Scientist: The surface this nanobody covers is a helical face and a neighbouring strand of a type II toxin-antitoxin RelE/ParE family toxin from an Omnitrophica bacterium.

The target sequence is: MRNIVILPSFERSLKKLTPQEKKQTAESLETFNGMLAFGHFPTGLGFKKINHDKYELRVTIRLRVVMKIEGDACYLVLVGNHDEVRRYLRNYR

The starting nanobody is: EVQLVESGGGLVQPGGSLRLSCVGSGRSLGRQQDGWYRQAPGQEPEFLARIMIWDSQRYADSVKGRFTISRDLAKSTVYLQMDYLKPEDTAVYYCNAMKSQIKSKAWGQGTQVTVSS

In silico complex, binder last:
Amino acid sequence: MRNIVILPSFERSLKKLTPQEKKQTAESLETFNGMLAFGHFPTGLGFKKINHDKYELRVTIRLRVVMKIEGDACYLVLVGNHDEVRRYLRNYR
Amino acid sequence: EVQLVESGGGLVQPGGSLRLSCVGSGRSLGRQQDGWYRQAPGQEPEFLARIMIWDSQRYADSVKGRFTISRDLAKSTVYLQMDYLKPEDTAVYYCNAMKSQIKSKAWGQGTQVTVSS
């Protein structure tokens, strides 16, 4: 079973969100966490591979979570809009 | 290896109550978000409740008002108080932790709850 690990960068980005965005992010993460526990990634959850170890989970049309999957751990890196995600990826290949 | 161990499940009549416990040996206190899920046979897993570090408590709509999550940090124990139980609450209940930094087993093996007349 994969485990979710919350990084300080994710905590910092989450604090910037509105209460509604925090709620939407939490709901998406709980759905994702439940499906990870049973060994499959849901189609239609807006989950996609970005590069060899980075993945994106869409929370809303404007909000997504970047994660790094390594072994049995799924590290939550940041939550943000399209431009914030692109800026992160440019700086952290 | 650090493990989460659930207990407190069993058979209960409709309208009854149960309190589930989740004990984690070697767990760091205060820096994780503890929660509960359940899964009935042939169904997808269902989120129930979580204690958030940066937020209070979050509940699924299906259990809001009937279930209460709490924890005792001194005992490294998380609780799920379940009141007004219905046959639809019959499932295996799992505790889960979202941890900051250290990898360990974040899921228990589950405890069966059966609500039946």

Colleague: Every structure and outcome here is computed, and none is measured. Numbering runs sequentially along each chain, without an antibody scheme. The binder's CDR3 lies along the target's N-terminal strand, around N3 to I6, while CDR2 and the framework cover the helical surface, including L14, A26, E30 and F38. Each mutant is made from the incumbent, the best design so far, and compared with it.

Scientist: The binder's A106, in CDR3, rests against the target's N3 and hydrogen-bonds to it through the backbone. Is predicted binding preserved, improved, or reduced following A106S?

Colleague: Preserved, so the starting design stays. Serine also touches N3 and hydrogen-bonds to it. It is only a hydroxyl larger than alanine, and the site seems to accept that without rewarding it.

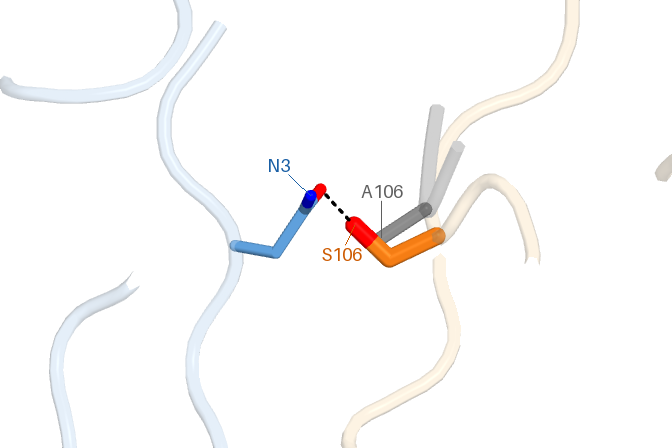
A106S beside the target's N3, with the old side chain gray, the new one orange and target residues blue. Each close-up shows one of several predicted models, with close polar atoms joined by dashes; the text follows the consensus of the predictions, so the two can differ.

Scientist: K99 in CDR3 pairs backbone to backbone with the target's I4 and I6. Does K99Q improve predicted binding, or is it a liability?

Colleague: It improves it, and this mutant becomes the incumbent. Glutamine keeps the pairing. Nearby, the binder's I102 gains contact with the target's A73, while its S104 loses a backbone hydrogen bond to N3. A neutral amide may sit more comfortably along this strand than a charged lysine does.

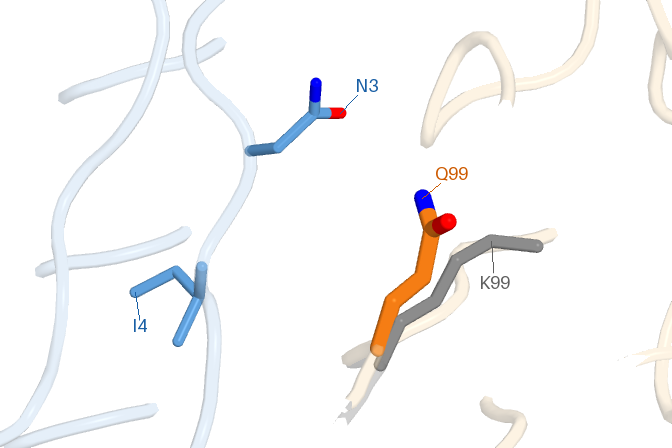
K99Q with the target's N3 and I4.

Scientist: In the incumbent, R58 of CDR2 lies across the target's A26 and E27 and forms a salt bridge with E27. Which is modelled to bind more tightly, the R58D mutant or the incumbent?

Colleague: The incumbent, by a wide margin. The mutant has no reliable placement on the target. Aspartate is too short to cover the same surface and brings a negative charge toward a glutamate, so it probably fails on both shape and charge.

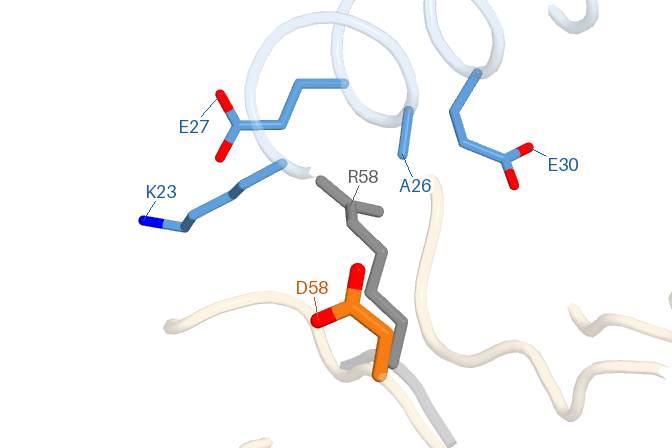
R58D laid onto the earlier design's pose, with the target's K23, A26, E27 and E30.

Scientist: R58K keeps a positive charge at that contact with A26 and E27. What's the likely effect?

Colleague: Likely a large loss in binding, again with no dependable pose. Charge alone appears insufficient. Arginine reaches farther than lysine, and its flat guanidinium group can both lie against a surface and donate hydrogen bonds in several directions.

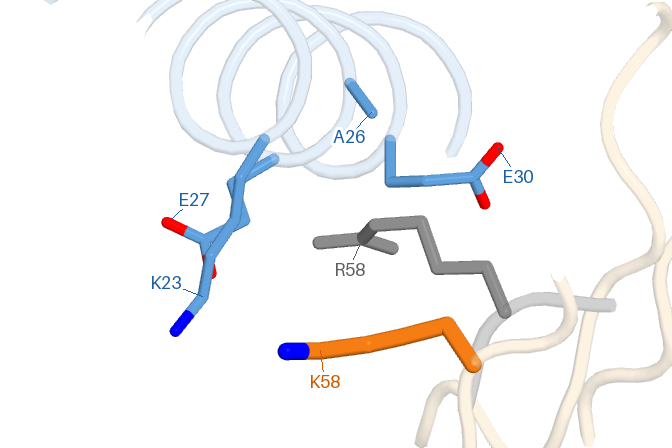
R58K near the target's K23, A26, E27 and E30.

Scientist: K103 in CDR3 has no consistent contact with the target. Does K103Q preserve, improve, or reduce predicted binding?

Colleague: It improves it, so the incumbent now carries K99Q and K103Q. Glutamine makes no lasting contact either, and the binder actually gives up packing of M98 on I6 and of I102 on A73. The contacts don't explain the gain, though an effect on the loop's shape or charge is possible.

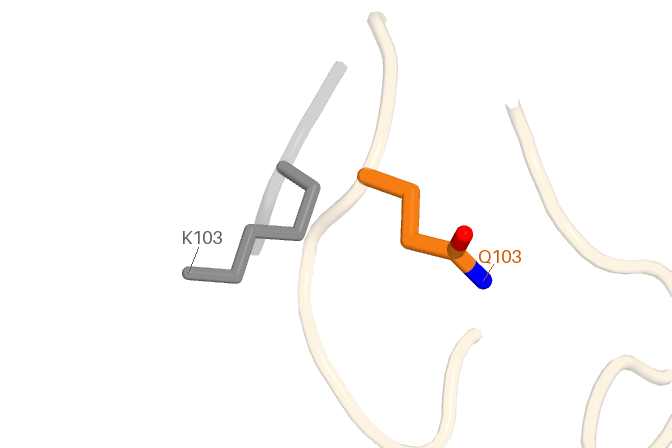
K103Q, with no target residue close enough to be drawn.

Scientist: R31 in CDR1 forms a salt bridge with the target's E11. Is R31W expected to help binding, or is it a liability?

Colleague: It's a serious liability, leaving the binder without a convincing pose. Tryptophan cannot form the salt bridge, but that needn't be the cause. Its bulky, rigid ring may simply be hard to accommodate in this loop beside the target.

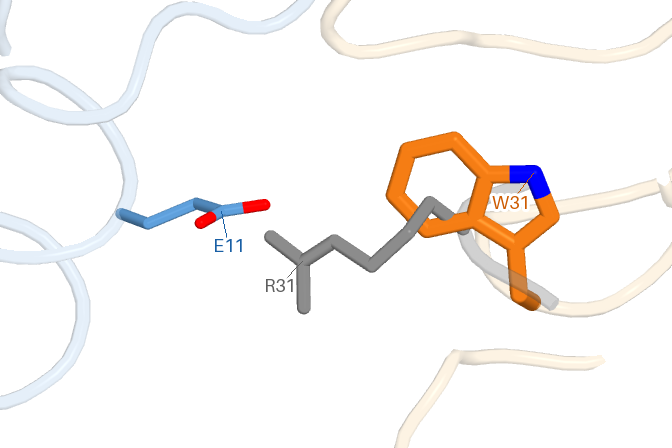
R31W near the target's E11.

Scientist: W54 in CDR2 sits against the target's L14. Compare W54V with the incumbent: which has the tighter predicted binding?

Colleague: The incumbent, by far. Valine keeps no steady hold on the target, and the binder's R31 loses its salt bridge to E11 too. Valine is hydrophobic, but it probably lacks the reach and breadth that let tryptophan cover the leucine.

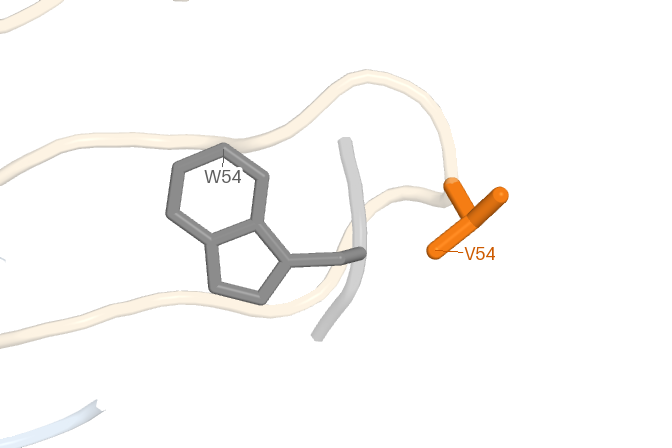
W54V, with the old binder laid onto the new pose and no target residue close enough to be drawn.

Scientist: M52, also in CDR2, only grazes the target's A26. What is M52L likely to do?

Colleague: Likely no real change in binding, so methionine stays. Leucine has no persistent contact with the target, and the binder's W107 stops packing against N33. Position 52 seems peripheral enough to take another hydrophobic residue of similar size.

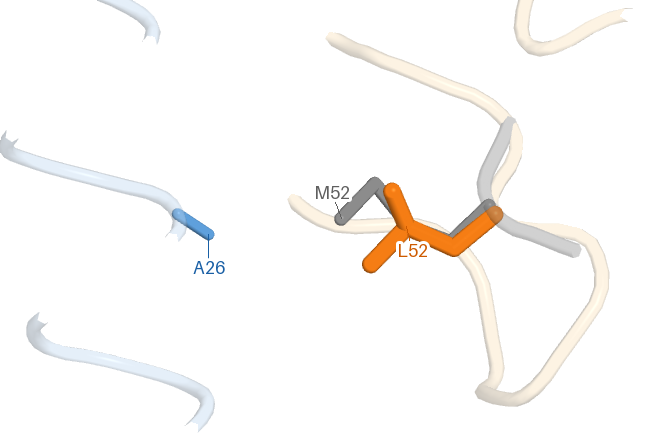
M52L near the target's A26.

Scientist: R50 in CDR2 lies against the target's E30 and pairs with its charge. Is modelled binding preserved, improved, or reduced with R50T?

Colleague: Sharply reduced. Threonine hardly reaches E30, and the binder's Y37 loses a hydrogen bond to that glutamate. R58 picks up a salt bridge to E30, evidently without making up the loss. I infer that R50 both balances the charge and holds the glutamate where Y37 can meet it.

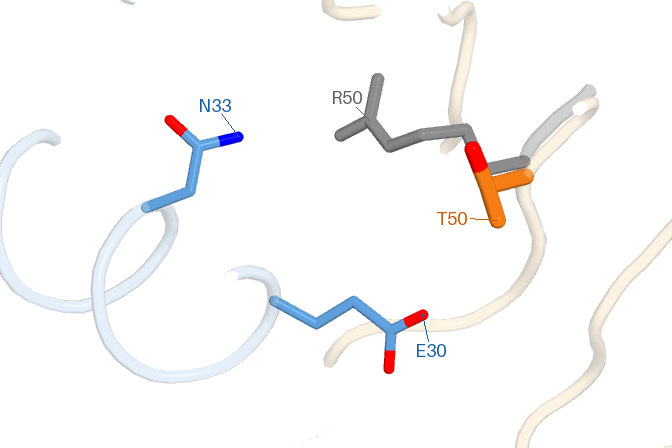
R50T with the target's E30 and N33.

Scientist: I102 in CDR3 rests on the target's N3 and V5. Is I102L a predicted improvement or a liability?

Colleague: It's a liability. Leucine touches the same residues, and the binder's M98 even regains contact with I6, so the contacts alone don't account for it. Isoleucine branches closer to the backbone than leucine, which may suit the loop or fit V5 more snugly.

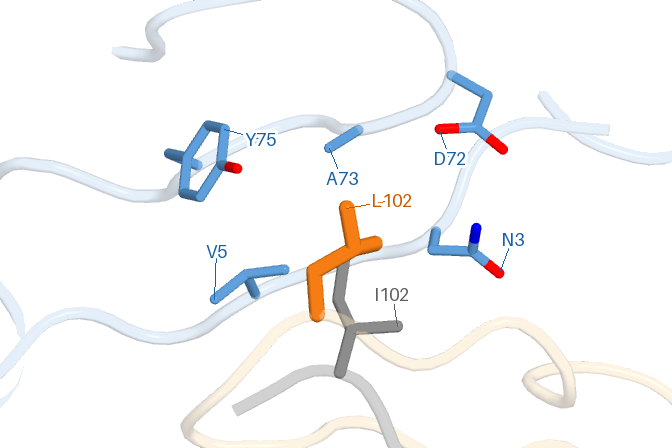
I102L among the target's N3, V5, D72, A73 and Y75.

Scientist: Back at W54, which covers the target's L14, W54M offers a long, flexible hydrophobic side chain. Does the mutant or the incumbent bind more tightly in the predictions?

Colleague: The incumbent does, and the gap is large. The mutant finds no trustworthy position on the target. Taken with valine, this suggests that being hydrophobic is not enough and that the broad, rigid ring matters.

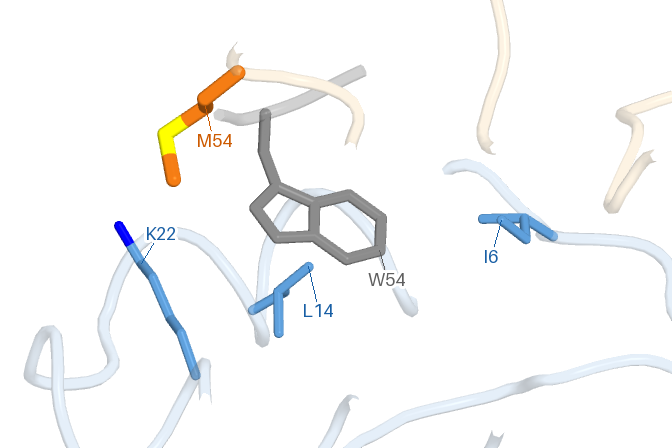
W54M with the target's I6, L14 and K22.

Scientist: R31T puts a small polar residue in place of the arginine that pairs with the target's E11. What's the likely effect?

Colleague: Likely no real change in binding, and the incumbent stands. Threonine has no regular contact with the target, so the salt bridge appears dispensable. That points to bulk, more than lost charge, as tryptophan's problem.

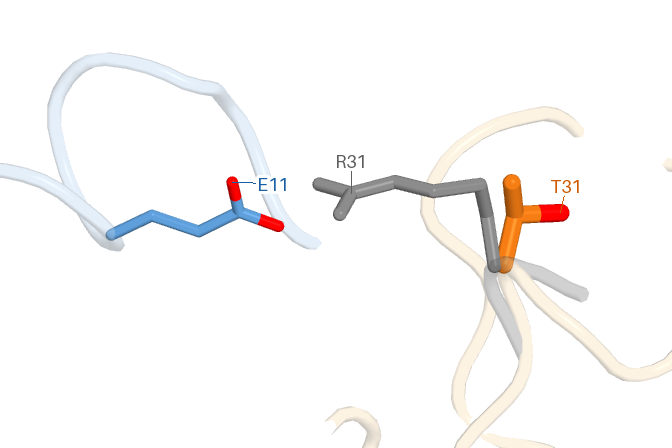
R31T near the target's E11.

Scientist: A106 has its packing and backbone hydrogen bond at the target's N3. Following A106N, is predicted binding preserved, improved, or reduced?

Colleague: Greatly reduced. Asparagine keeps both interactions, and the binder's M98 gains contact with I6, but its W107 loses contact with N33. Since serine is tolerated, the larger amide may crowd this spot and disturb the neighbouring tryptophan.

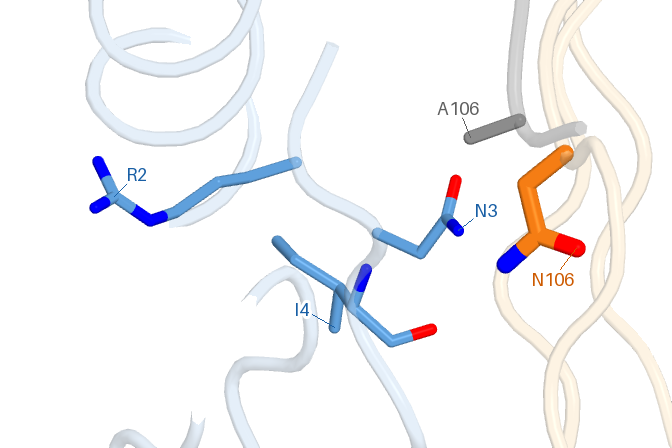
A106N beside the target's R2, N3 and I4.

Scientist: I102T keeps isoleucine's early branch but adds a hydroxyl where the binder meets the target's N3 and V5. Should it improve binding, or be a liability?

Colleague: It's predicted to be a major liability. Threonine leaves those residues and lies against the target's Y75. Elsewhere the binder gains a salt bridge from R58 to E30 and a backbone hydrogen bond from S104 to N3, neither of which rescues it. Along with leucine, this suggests the site wants both isoleucine's shape and its hydrophobic bulk.

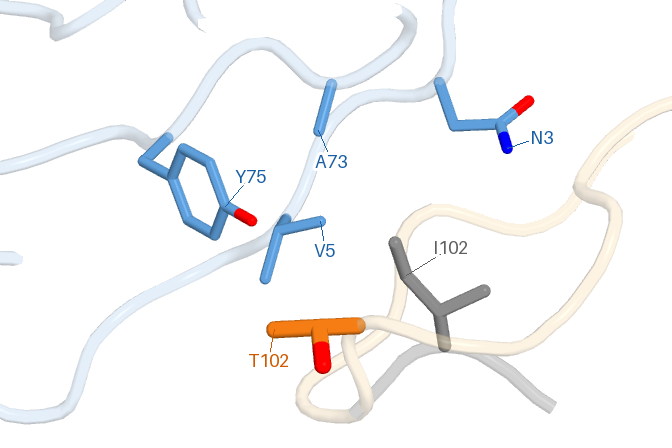
I102T with the target's N3, V5, A73 and Y75.

Scientist: A106P alters the backbone itself where alanine touches and hydrogen-bonds to the target's N3. Which is expected to bind more tightly, this mutant or the incumbent?

Colleague: The incumbent, by a long way. Proline still touches N3, and the binder's M98 gains contact with I6, but the backbone hydrogen bond disappears. Proline has no amide hydrogen to donate and restricts the chain's shape, and either could explain the loss.

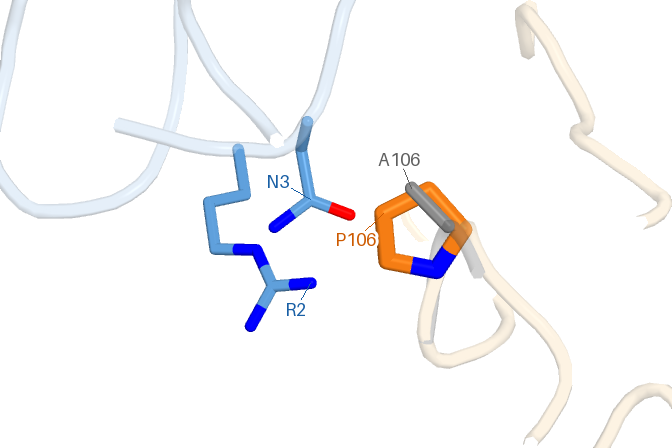
A106P beside the target's R2 and N3.

Scientist: S104 in CDR3 just brushes the target's N3. What effect is S104R likely to have?

Colleague: Likely a large loss in binding. Arginine also makes only glancing contact with N3, so the contacts offer no explanation. Positive charge in this loop may be unwelcome, which would agree with the gains from replacing its lysines at 99 and 103, but that is only an inference.

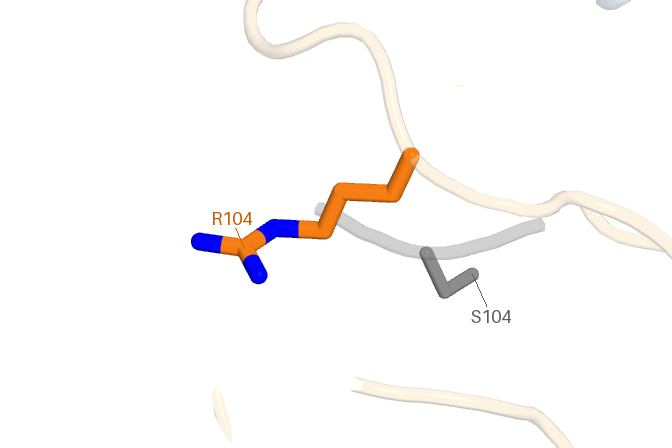
S104R, with no target residue close enough to be drawn.

Scientist: M98 in CDR3 nestles against the target's I4 and N33. Does M98E leave predicted binding preserved, improved, or reduced?

Colleague: Heavily reduced, with no credible pose. Methionine fills a spot between the target's strand and helix. Glutamate would probably have to shed water there, next to a hydrophobic isoleucine and near the target's own acidic E30.

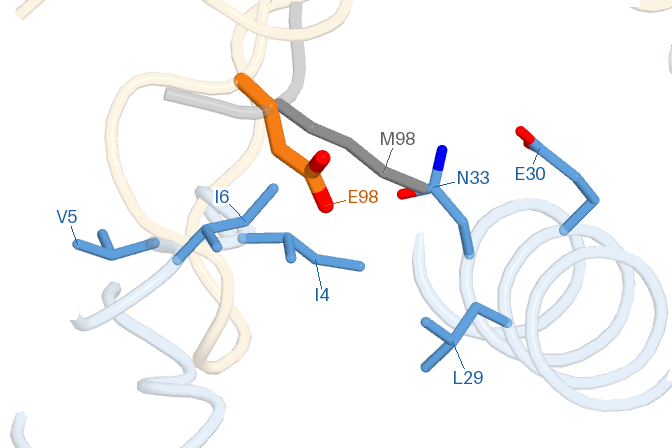
M98E laid onto the earlier design's pose, with the target's I4, V5, I6, L29, E30 and N33.

Scientist: R58G removes the side chain that covers the target's A26 and forms the salt bridge to E27. Is that a modelled improvement or a liability?

Colleague: It's a severe liability, and the binder's placement becomes uncertain. Glycine supplies neither packing nor charge. Together with aspartate and lysine, it suggests that this position depends on arginine's particular combination of length, shape and charge.

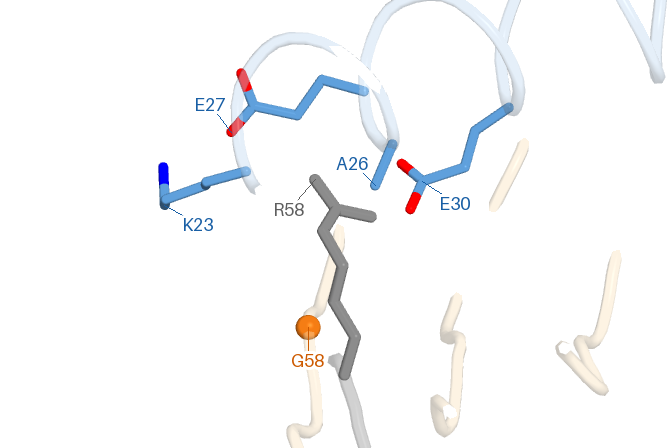
R58G near the target's K23, A26, E27 and E30.

Scientist: R31P puts a proline in CDR1, where arginine reaches the target's E11. Between this mutant and the incumbent, which is computed to bind more tightly?

Colleague: The incumbent, by a large margin. Proline makes no stable contact with the target, but neither does the tolerated threonine. The likelier cause is that its ring forces CDR1 into an unsuitable shape.

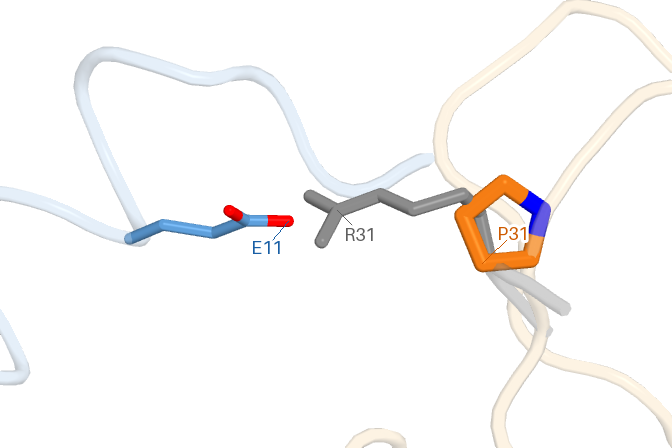
R31P near the target's E11.

Scientist: Which design is best overall?

Colleague: The one carrying K99Q and K103Q. Its predicted binding is far better than the starting design's, and its interface is modelled with confidence. In that model the binder's Q99 also hydrogen-bonds to the target's N3.

Its sequence is: EVQLVESGGGLVQPGGSLRLSCVGSGRSLGRQQDGWYRQAPGQEPEFLARIMIWDSQRYADSVKGRFTISRDLAKSTVYLQMDYLKPEDTAVYYCNAMQSQIQSKAWGQGTQVTVSS

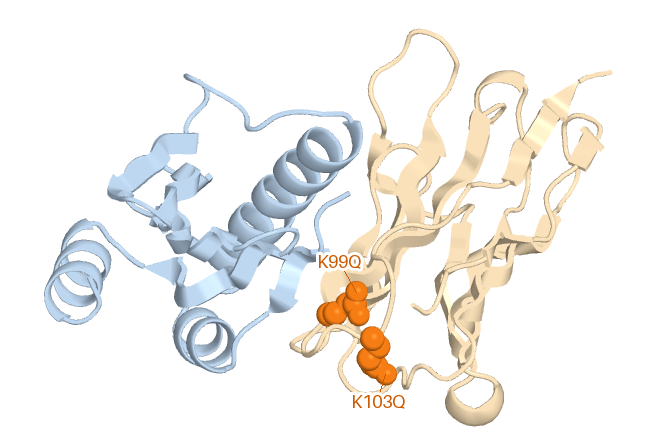
The whole final complex, with the target pale blue, the binder pale orange and the side chains that differ from the start as orange spheres.

Scientist: So what does this target want from a binder?

Colleague: On the helical surface, the predictions favor arginines at binder positions 50 and 58, facing the target's E30 and E27, and tryptophan at 54 over L14. The framework's Y37, Q39, P45, F47 and W107 also cover the target, though no replacement tests them.

Along the strand, they favor backbone pairing with I4 and I6, methionine at 98 against I4, isoleucine at 102 against V5, and a small alanine or serine at 106 beside N3. Glutamine is preferred to lysine at both 99 and 103.

There is some freedom at 52, which accepts leucine, and at 31, which accepts threonine. The predictions argue against tryptophan or proline at 31, asparagine or proline at 106, an acid at 98 and arginine at 104. They also warn against assuming that similar residues are interchangeable, since lysine at 58 and leucine at 102 both fall short.